# Fitting a nanobody to an antiterminator Q protein

The target, an antiterminator Q family protein from Aeromonadaceae: MNVKHLLQNWGNWSRCRIGTEYPPVALGMVDAVRWSQNSLDLTFTDEIALAVDRSVAELKNFEGEGRNLHYLLKHYYVSCYSCRYLSEVYNCRPDRISRELARAEMWVAARLHSDPLVRVA

The starting nanobody: QVQLQESGGGSVQAGGSLTLSCAASGYPFRLFNAGWFRQAPGKENEGVAAISPSGGSTTYADSVKGRFTISRDNAKDTVYLRMNSLKPEDTAIYYCASGDVYLESPDDVDYWGQGTQVTVSS

Here is the predicted structure of the unmutated complex.
């Protein structure tokens, strides 16, 4: 299982499913490469997408830290904001954004590890 | 720490206008939905208006469409509700909201303000 791949497909799925707002077009706000990529992964079914979506939603159940990580995943994978822009709006260094993103990804990976729909040996 | 502070409430005659403001701090406001809810005495909390992070998408309750306008200024971390053609039934405590703001789902709101009273007299 590659959690980054699952989350990228989940982000693409989320944008298509609920009519997500287009991100601001100002320079540096979004990662244009990630935003423009619409690779179809035929193995990423709606059932897998809902399992990933549920895992991301459950991250909010952890106190203030979990809510922050939940929104970081949504900002990064669904809205495709760049790490530079995120570091600016969160008023922190870019490496902190990368570390917090990695923590959120690890939490989701651990949650999905036991889910038979998305787990691979 | 997250803070949402409403202002601009008060008393006005029917047909009048008010503009509510909500100043946000303690989180990256410009990345989040914002909105307004209201609660009249003896009634349930009602979604009034919501606005997307960029301001490009807005939604309104049917009861206020054409009379109320939601807007935001991300440079000032502020969301506004301009209320025109006010009616006595608009009398309520108005609450600023942010996070996953959807008008039909007040229980999903992450951050609430303290509320500001709006009173519309005949």
């Amino acid at each position: 299982m590659n959690v980054k791949h699952l989350l990228q497909n989940w982000g693409n799925w989320s944008r298509c499913r609920i009519g997500t707002e287009y991100p601001p077009v100002a320079l540096g706000m979004v990662d244009a490469v990630r935003w423009s990529q619409n690779s179809l992964d035929l193995t990423f079914t709606d059932e897998i997408a809902l399992a990933v979506d549920r895992s991301v939603a459950e991250l909010k159940n952890f106190e203030g830290e979990g809510r922050n990580l939940h929104y970081l995943l949504k900002h990064y994978y669904v809205s495709c904001y760049s790490c530079r822009y995120l570091s600016e709006v969160y008023n922190c260094r870019p490496d902190r954004i990368s570390r917090e993103l990695a923590r959120a990804e690890m939490w989701v990976a651990a949650r999905l590890h036991s889910d038979p729909l998305v787990r691979v040996a | 720490q997250v803070q949402l502070q409403e202002s601009g409430g008060g008393s006005v005659q029917a047909g009048g206008s008010l503009t509510l403001s909500c100043a946000a701090s303690g989180y990256p406001f410009r990345l989040f939905n914002a909105g307004w809810f209201r609660q009249a005495p003896g009634k349930e909390n009602e979604g009034v208006a919501a606005i997307s992070p960029s301001g490009g998408s807005t939604t309104y309750a049917d009861s206020v469409k054409g009379r109320f306008t939601i807007s935001r200024d991300n440079a000032k971390d502020t969301v506004y509700l301009r209320m025109n053609s006010l009616k006595p039934e608009d009398t309520a405590i108005y609450y600023c909201a942010s996070g996953d703001v959807y008008l039909e789902s007040p229980d999903d709101v992450d951050y609430w303000g303290q509320g500001t009273q709006v009173t519309v007299s005949s």

At the outset, the binder's CDR1 loop lies on a largely aromatic patch of the target: Tyr71, His75, Tyr81, Tyr85, Val89 and Tyr90. CDR2 hydrogen-bonds to the target's Glu21, while CDR3 aspartates pair with its Lys60, Arg67 and Lys74. Numbering is sequential along each chain, not by an antibody scheme.

All structures and binding effects here are computed, with no experimental measurements behind them. Each design makes replacements in the incumbent, the best binder so far, and is compared with it.

## CDR1 and the aromatic patch

Q: What does changing the binder's Pro28 to Met do?

A: It is expected to hurt. Pro28 rests against the target's Val89 and Tyr90, and with Met the binder cannot be placed reliably. Both are nonpolar, so proline's compact, rigid ring may be what matters.

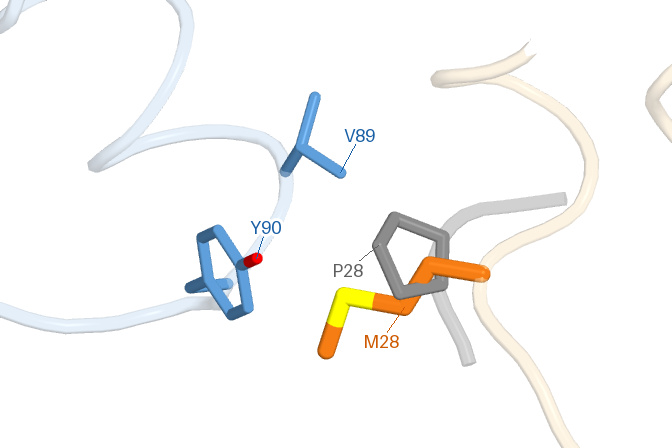
Pro28 to Met beside the target's Val89 and Tyr90, with the old side chain gray, the new one orange and target residues blue. Here and below, any dashes link polar atoms that lie close in one sampled model; some don't hold up in repeat predictions, and the text doesn't count them.

Q: What about Leu31 to Asp, Phe32 to Glu and Asp108 to Gln?

A: Together they are expected to hurt, and the pose becomes uncertain. Leu31 and Phe32 cover the target's aromatic patch, whereas Asp108 only grazes its Lys60. Burying acids against those rings is plausibly costly, though no replacement is isolated.

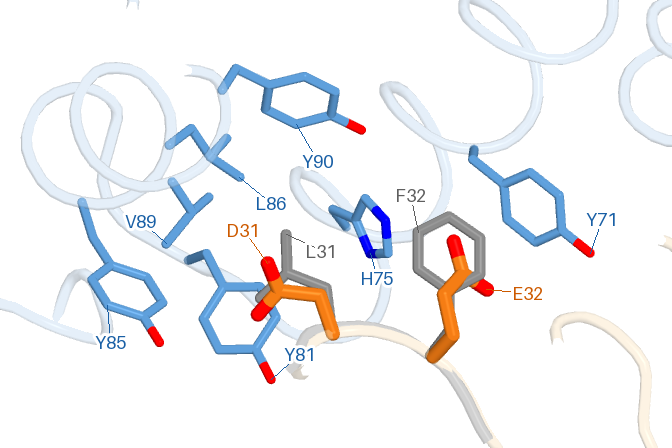
Leu31 to Asp and Phe32 to Glu, overlaid on the earlier pose near the target's Tyr71, His75 and Tyr85.

Q: How do Pro28 to Thr, Leu31 to Pro and Ser52 to Asn fare?

A: Expect them to hurt. No dependable pose emerges. The originals supply CDR1 packing and Ser52's hydrogen bond to the target's Glu21, and disturbing any of these could be responsible.

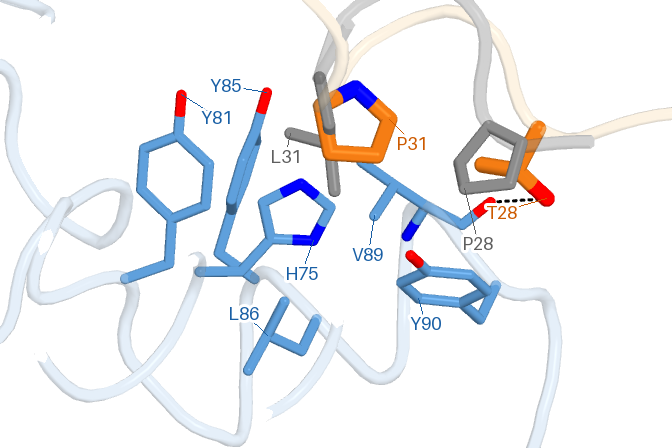
Leu31 to Pro and Pro28 to Thr near the target's His75, Tyr85, Val89 and Tyr90.

Q: And Leu31 to Ile with Pro53 to Ser?

A: This pair is expected to help, and becomes the incumbent. Ile31 keeps leucine's contact with the target's His75, Tyr81 and Tyr85, but not Val89 or Tyr90. Position 53 goes from brushing the target's Glu21 to brushing Pro23 and Tyr81, and the binder's Ser54 loses its hydrogen bonds to Glu21. These contacts do not explain the gain.

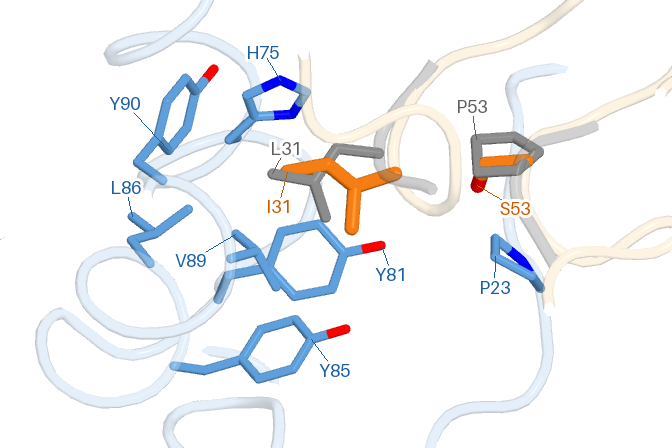
Leu31 to Ile and Pro53 to Ser with the target's Pro23, His75, Tyr81 and Tyr85.

## CDR2 and the target's loops

Q: What happens on changing Ser54 to Met?

A: The replacement is expected to help and is carried forward. Serine leans on the target's Pro23, but methionine reaches Met29, Val30, Trp35 and Tyr81, a hydrophobic surface suited to a long, flexible side chain. The binder's Ile31 also gains a backbone hydrogen bond to the target's His75 and packing with Val89 and Tyr90, suggesting that the whole binder seats better.

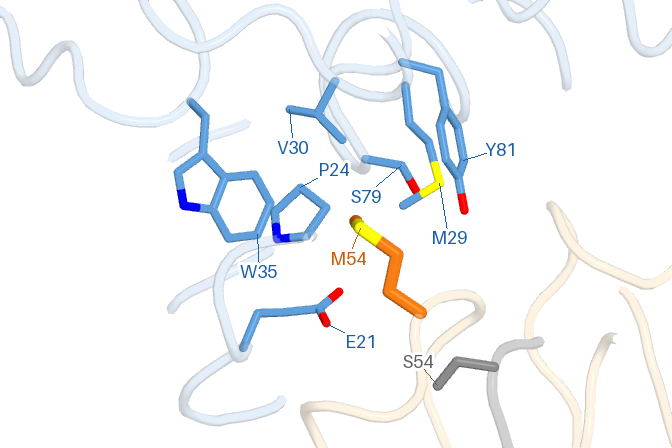
Ser54 to Met among the target's Met29, Val30, Trp35 and Tyr81.

Q: What about Ser52 to Leu nearby?

A: Leucine here is expected to hurt. Serine's hydroxyl bonds to the target's Glu21, while leucine finds no lasting partner. The hydrogen bonds from the binder's Arg30, Ile31 and Asp108 to the target's Tyr85, His75 and Lys60 also go. A small polar group seems better suited to facing this acid.

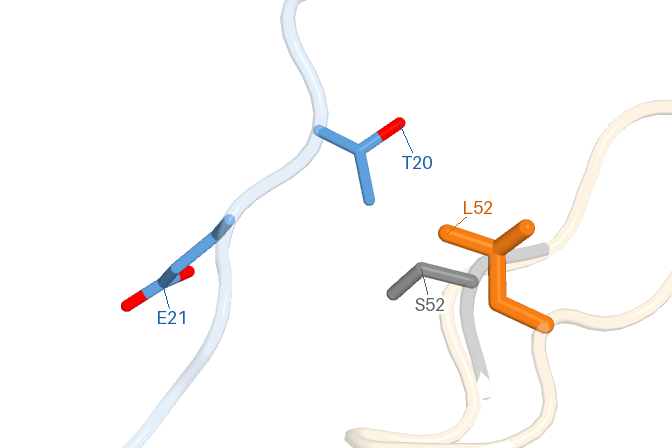
Ser52 to Leu beside the target's Thr20 and Glu21.

## CDR1 and CDR3 along the helices

Q: How does Ile31 to Pro combine with Tyr102 to Gly?

A: The combination is expected to hurt badly, leaving no trustworthy pose. Proline restricts the backbone where Ile31 bonds to the target's His75, and glycine removes the side chain that hydrogen-bonds to its Lys74. Either could contribute.

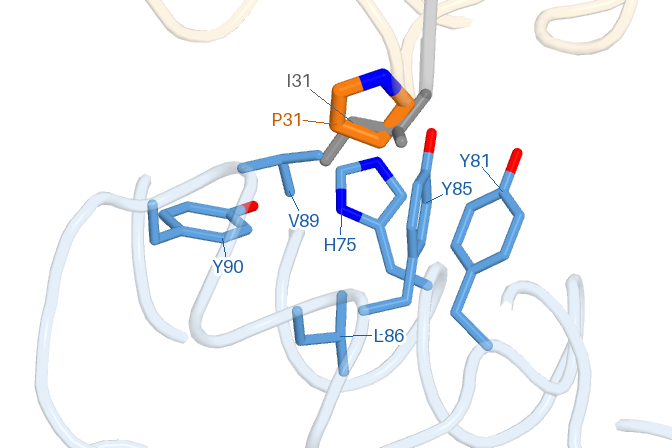
Ile31 to Pro near the target's His75, Tyr81, Tyr85 and Tyr90.

Q: What of Arg30 to Phe, Gly99 to Ala and Tyr102 to Trp?

A: They are expected to hurt considerably, and the binder's position is unresolved. Arg30 and Tyr102 hydrogen-bond to the target's Tyr85 and Lys74, and Gly99 skims its Tyr71. Changed bonding groups or crowding may be to blame.

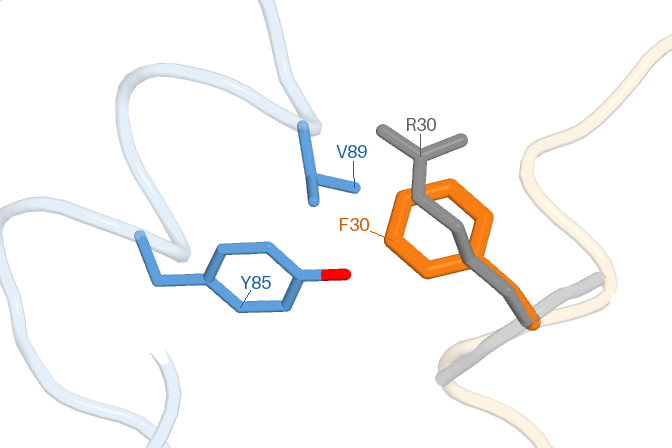
Arg30 to Phe, overlaid on the earlier pose by the target's Tyr85 and Val89.

Q: What comes of Arg30 to Pro, Ile31 to Thr and Phe32 to Leu?

A: This design is expected to hurt binding greatly. No reliable pose remains. It removes the side chain bonding to the target's Tyr85, makes position 31 more polar and takes away the ring lying against the target's Tyr71 and His75, all at once.

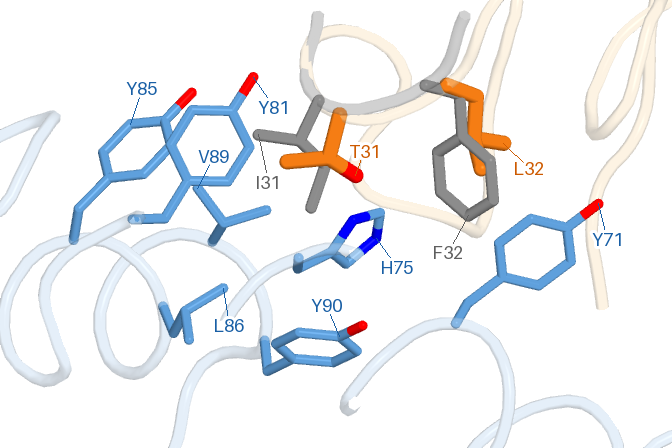
Ile31 to Thr and Phe32 to Leu near the target's Tyr71, His75 and Tyr85.

## CDR2 and the CDR3 contacts

Q: What does Met54 to Thr do?

A: It is expected to hurt. Threonine touches the target's Pro23, much as serine did, and apparently cannot reach methionine's hydrophobic partners. CDR1 also loses its hydrogen bonds to the target's Tyr85 and His75.

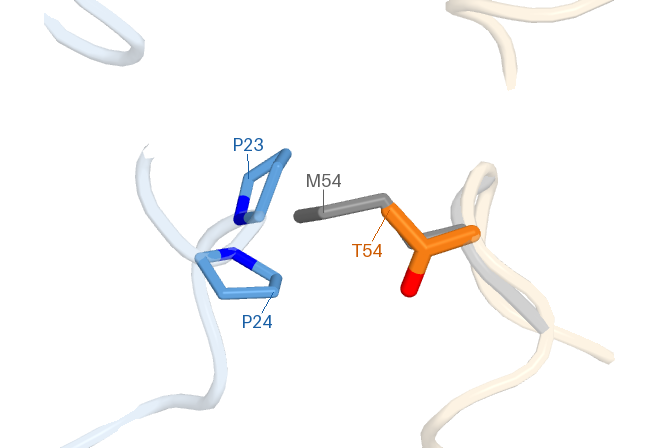
Met54 to Thr by the target's Pro23 and Pro24, with the old binder overlaid on the new pose.

Q: And Ser57 to Ile?

A: Expect this to hurt a great deal. Serine hydrogen-bonds to the backbone of the target's Ile18, whereas isoleucine lies against Glu21. The binder's Gly55 and Gly56 gain backbone bonds to Glu21, but its Ser53 and Ile31 lose their bonds to the target's Tyr81 and His75. The extra bulk may push the binder out of register.

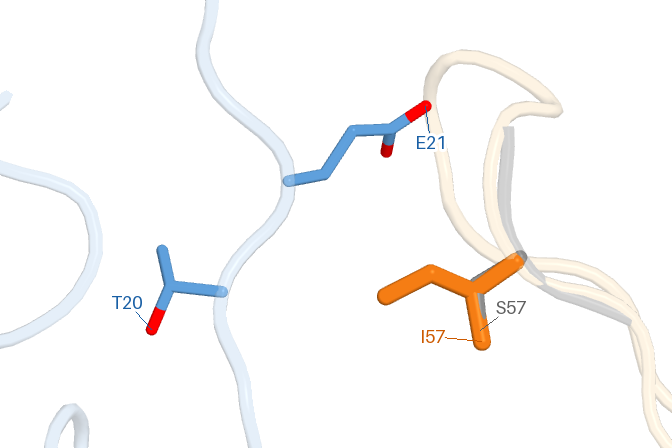
Ser57 to Ile by the target's Thr20 and Glu21, with the old binder overlaid on the new pose.

Q: How do Gly55 to Phe, Gly56 to Asp and Gly99 to Lys fare?

A: The set is expected to hurt severely, and yields no credible pose. These glycines make only glancing contact, Gly55 and Gly56 around the target's Glu21 and Gly99 at its Tyr71. They may instead provide clearance or backbone shapes that other residues adopt poorly.

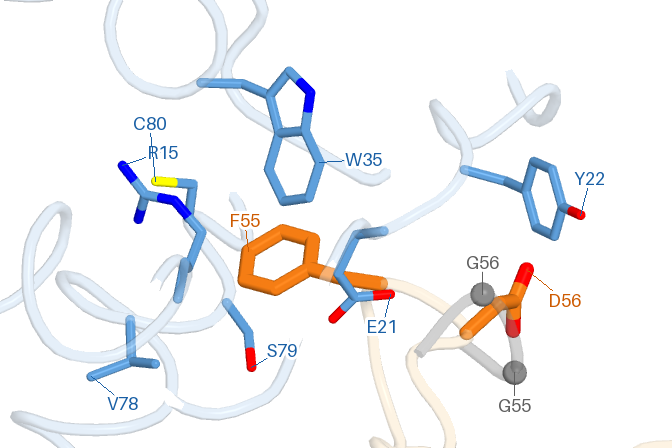
Gly55 to Phe and Gly56 to Asp, overlaid on the earlier pose near the target's Glu21, Tyr22 and Trp35.

Q: What about Met54 to Asn, Val101 to Glu and Tyr102 to Asp?

A: These are expected to hurt substantially. Glu101 makes a salt bridge to the target's Lys74, where valine had no steady partner. However, Asn54 and Asp102 make no lasting contact, giving up methionine's packing and tyrosine's bond to Lys74. The new charge pair apparently cannot compensate.

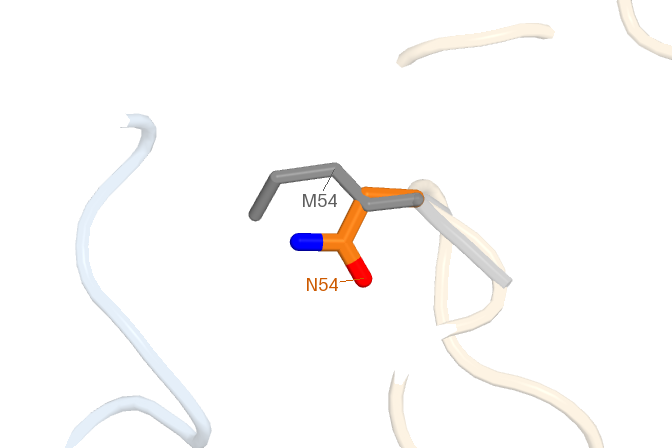
Met54 to Asn, with the old binder overlaid on the new pose and no target residue near enough to draw.

Q: What follows from Gly56 to Asn, Ser57 to Val and Asp100 to Asn?

A: As a group, they are expected to hurt. Asn56 settles against the target's Tyr22 and Pro23, and Val57 trades the Ile18 bond for contact with Thr20. Neutral Asn100 hydrogen-bonds to the target's His70, Tyr71 and Lys74 but loses aspartate's salt bridges to Lys60 and Lys74, a plausible though unisolated cause.

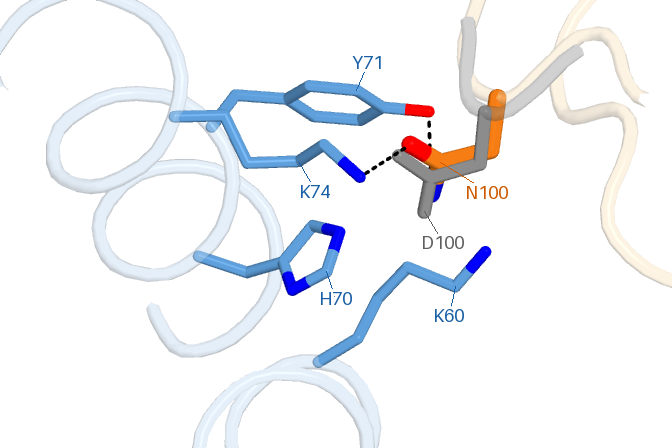
Asp100 to Asn among the target's Lys60, His70, Tyr71 and Lys74.

Q: What does Met54 to Gly do?

A: Removing the side chain is expected to hurt. Gly54 holds no steady contact, and CDR1 again loses its bonds to the target's Tyr85 and His75. As with serine and threonine, lack of hydrophobic reach is the likely explanation.

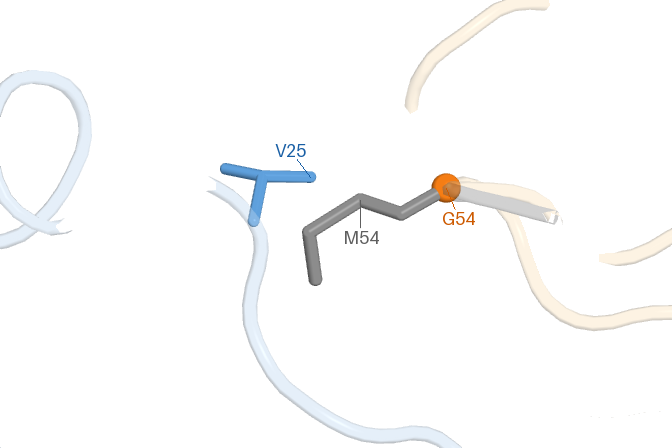
Met54 to Gly near the target's Val25, with the old binder overlaid on the new pose.

## The rim and the aromatic patch

Q: How about Ser57 to Ala, Asp108 to Glu and Tyr111 to Met?

A: The trio is expected to help, giving a new incumbent. Ala57 gives up the bond to the target's Ile18 and only brushes it and Glu21. Glu108 retains the backbone bond to the target's Lys60, and Met111, like tyrosine, grazes Arg67, now with Tyr71 too. The binder's Asp110 gains packing on Lys60, but unfavorable designs show that as well, so the contacts leave the gain unexplained.

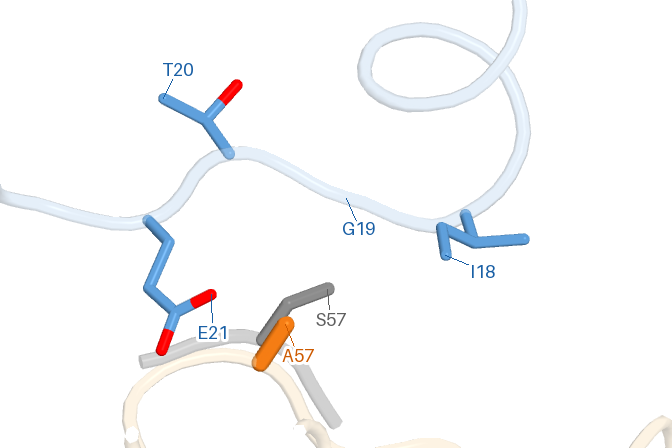
Ser57 to Ala beside the target's Ile18, Gly19, Thr20 and Glu21.

Q: What does Tyr102 to Asp do alone?

A: It is expected to hurt. Tyrosine hydrogen-bonds to the target's Lys74, but aspartate, despite its complementary charge, finds no stable partner and is probably too short. The binder's Arg30 also loses its bond to the target's Tyr85.

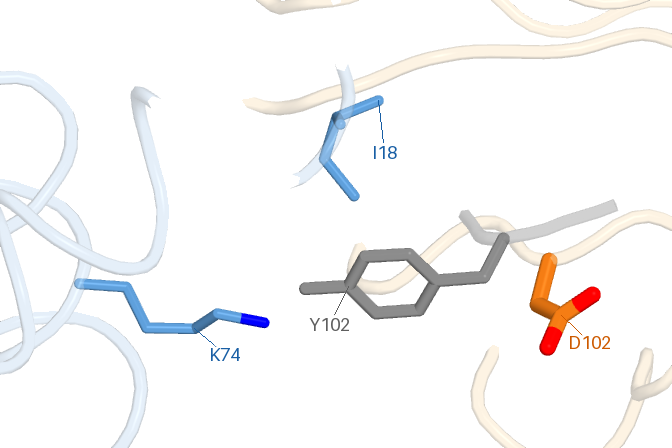
Tyr102 to Asp with the target's Ile18 and Lys74.

Q: And Ile31 to Thr alone?

A: This small change is expected to hurt markedly. Threonine still hydrogen-bonds to the target's His75 and touches Tyr81 and Val89, but loses Tyr90. A smaller, more polar side chain presumably fills this aromatic hollow less well.

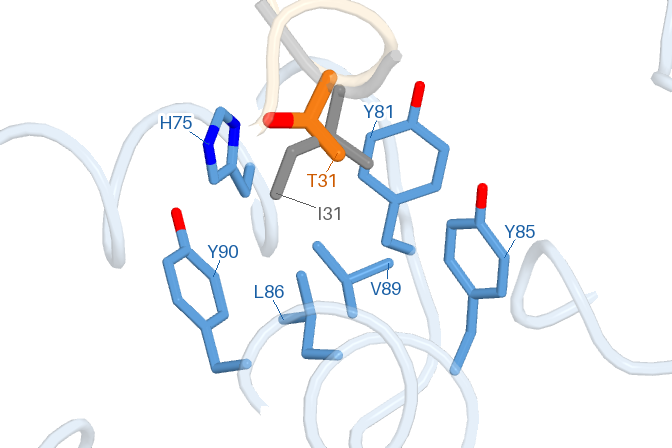
Ile31 to Thr among the target's His75, Tyr81, Val89 and Tyr90.

## What this target wants

The best design carries Leu31 to Ile, Pro53 to Ser, Ser54 to Met, Ser57 to Ala, Asp108 to Glu and Tyr111 to Met. It is predicted to bind far better than the start, with a confidently modelled interface.

Its sequence: QVQLQESGGGSVQAGGSLTLSCAASGYPFRIFNAGWFRQAPGKENEGVAAISSMGGATTYADSVKGRFTISRDNAKDTVYLRMNSLKPEDTAIYYCASGDVYLESPDEVDMWGQGTQVTVSS

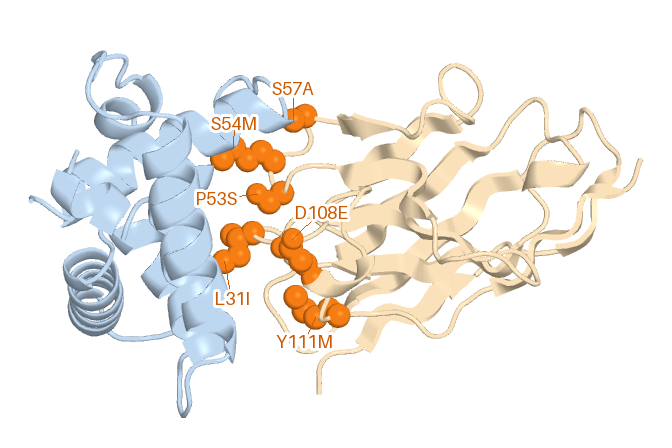
The final complex, with the target pale blue, the binder pale orange and side chains that differ from the start as orange spheres.

The predictions favor hydrophobic side chains at binder positions 31 and 54: Ile31 in the target's aromatic patch, and a long Met54, which ends up against its Glu21, Pro24, Val30, Ser79 and Tyr81. They also favor keeping the rigid Pro28 by the target's Val89 and Tyr90. Arg30 and Phe32 contact the same patch, though neither is tested alone.

For polar contacts, the models favor a small hydroxyl at binder position 52 for the target's Glu21, and Tyr102 to reach its Lys74. The binder's Asp100 and Asp110 supply salt bridges to the target's Lys60, Arg67 and Lys74, although their individual worth is not isolated.

The predictions argue against polar residues at binder position 31, short ones at 54 or 102, and bulk at 52 or 57. Less directly, they discourage replacing Gly55, Gly56 or Gly99. They favor designs that keep CDR1 and CDR2 seated together, and a new local contact does not reliably make up for losing that fit.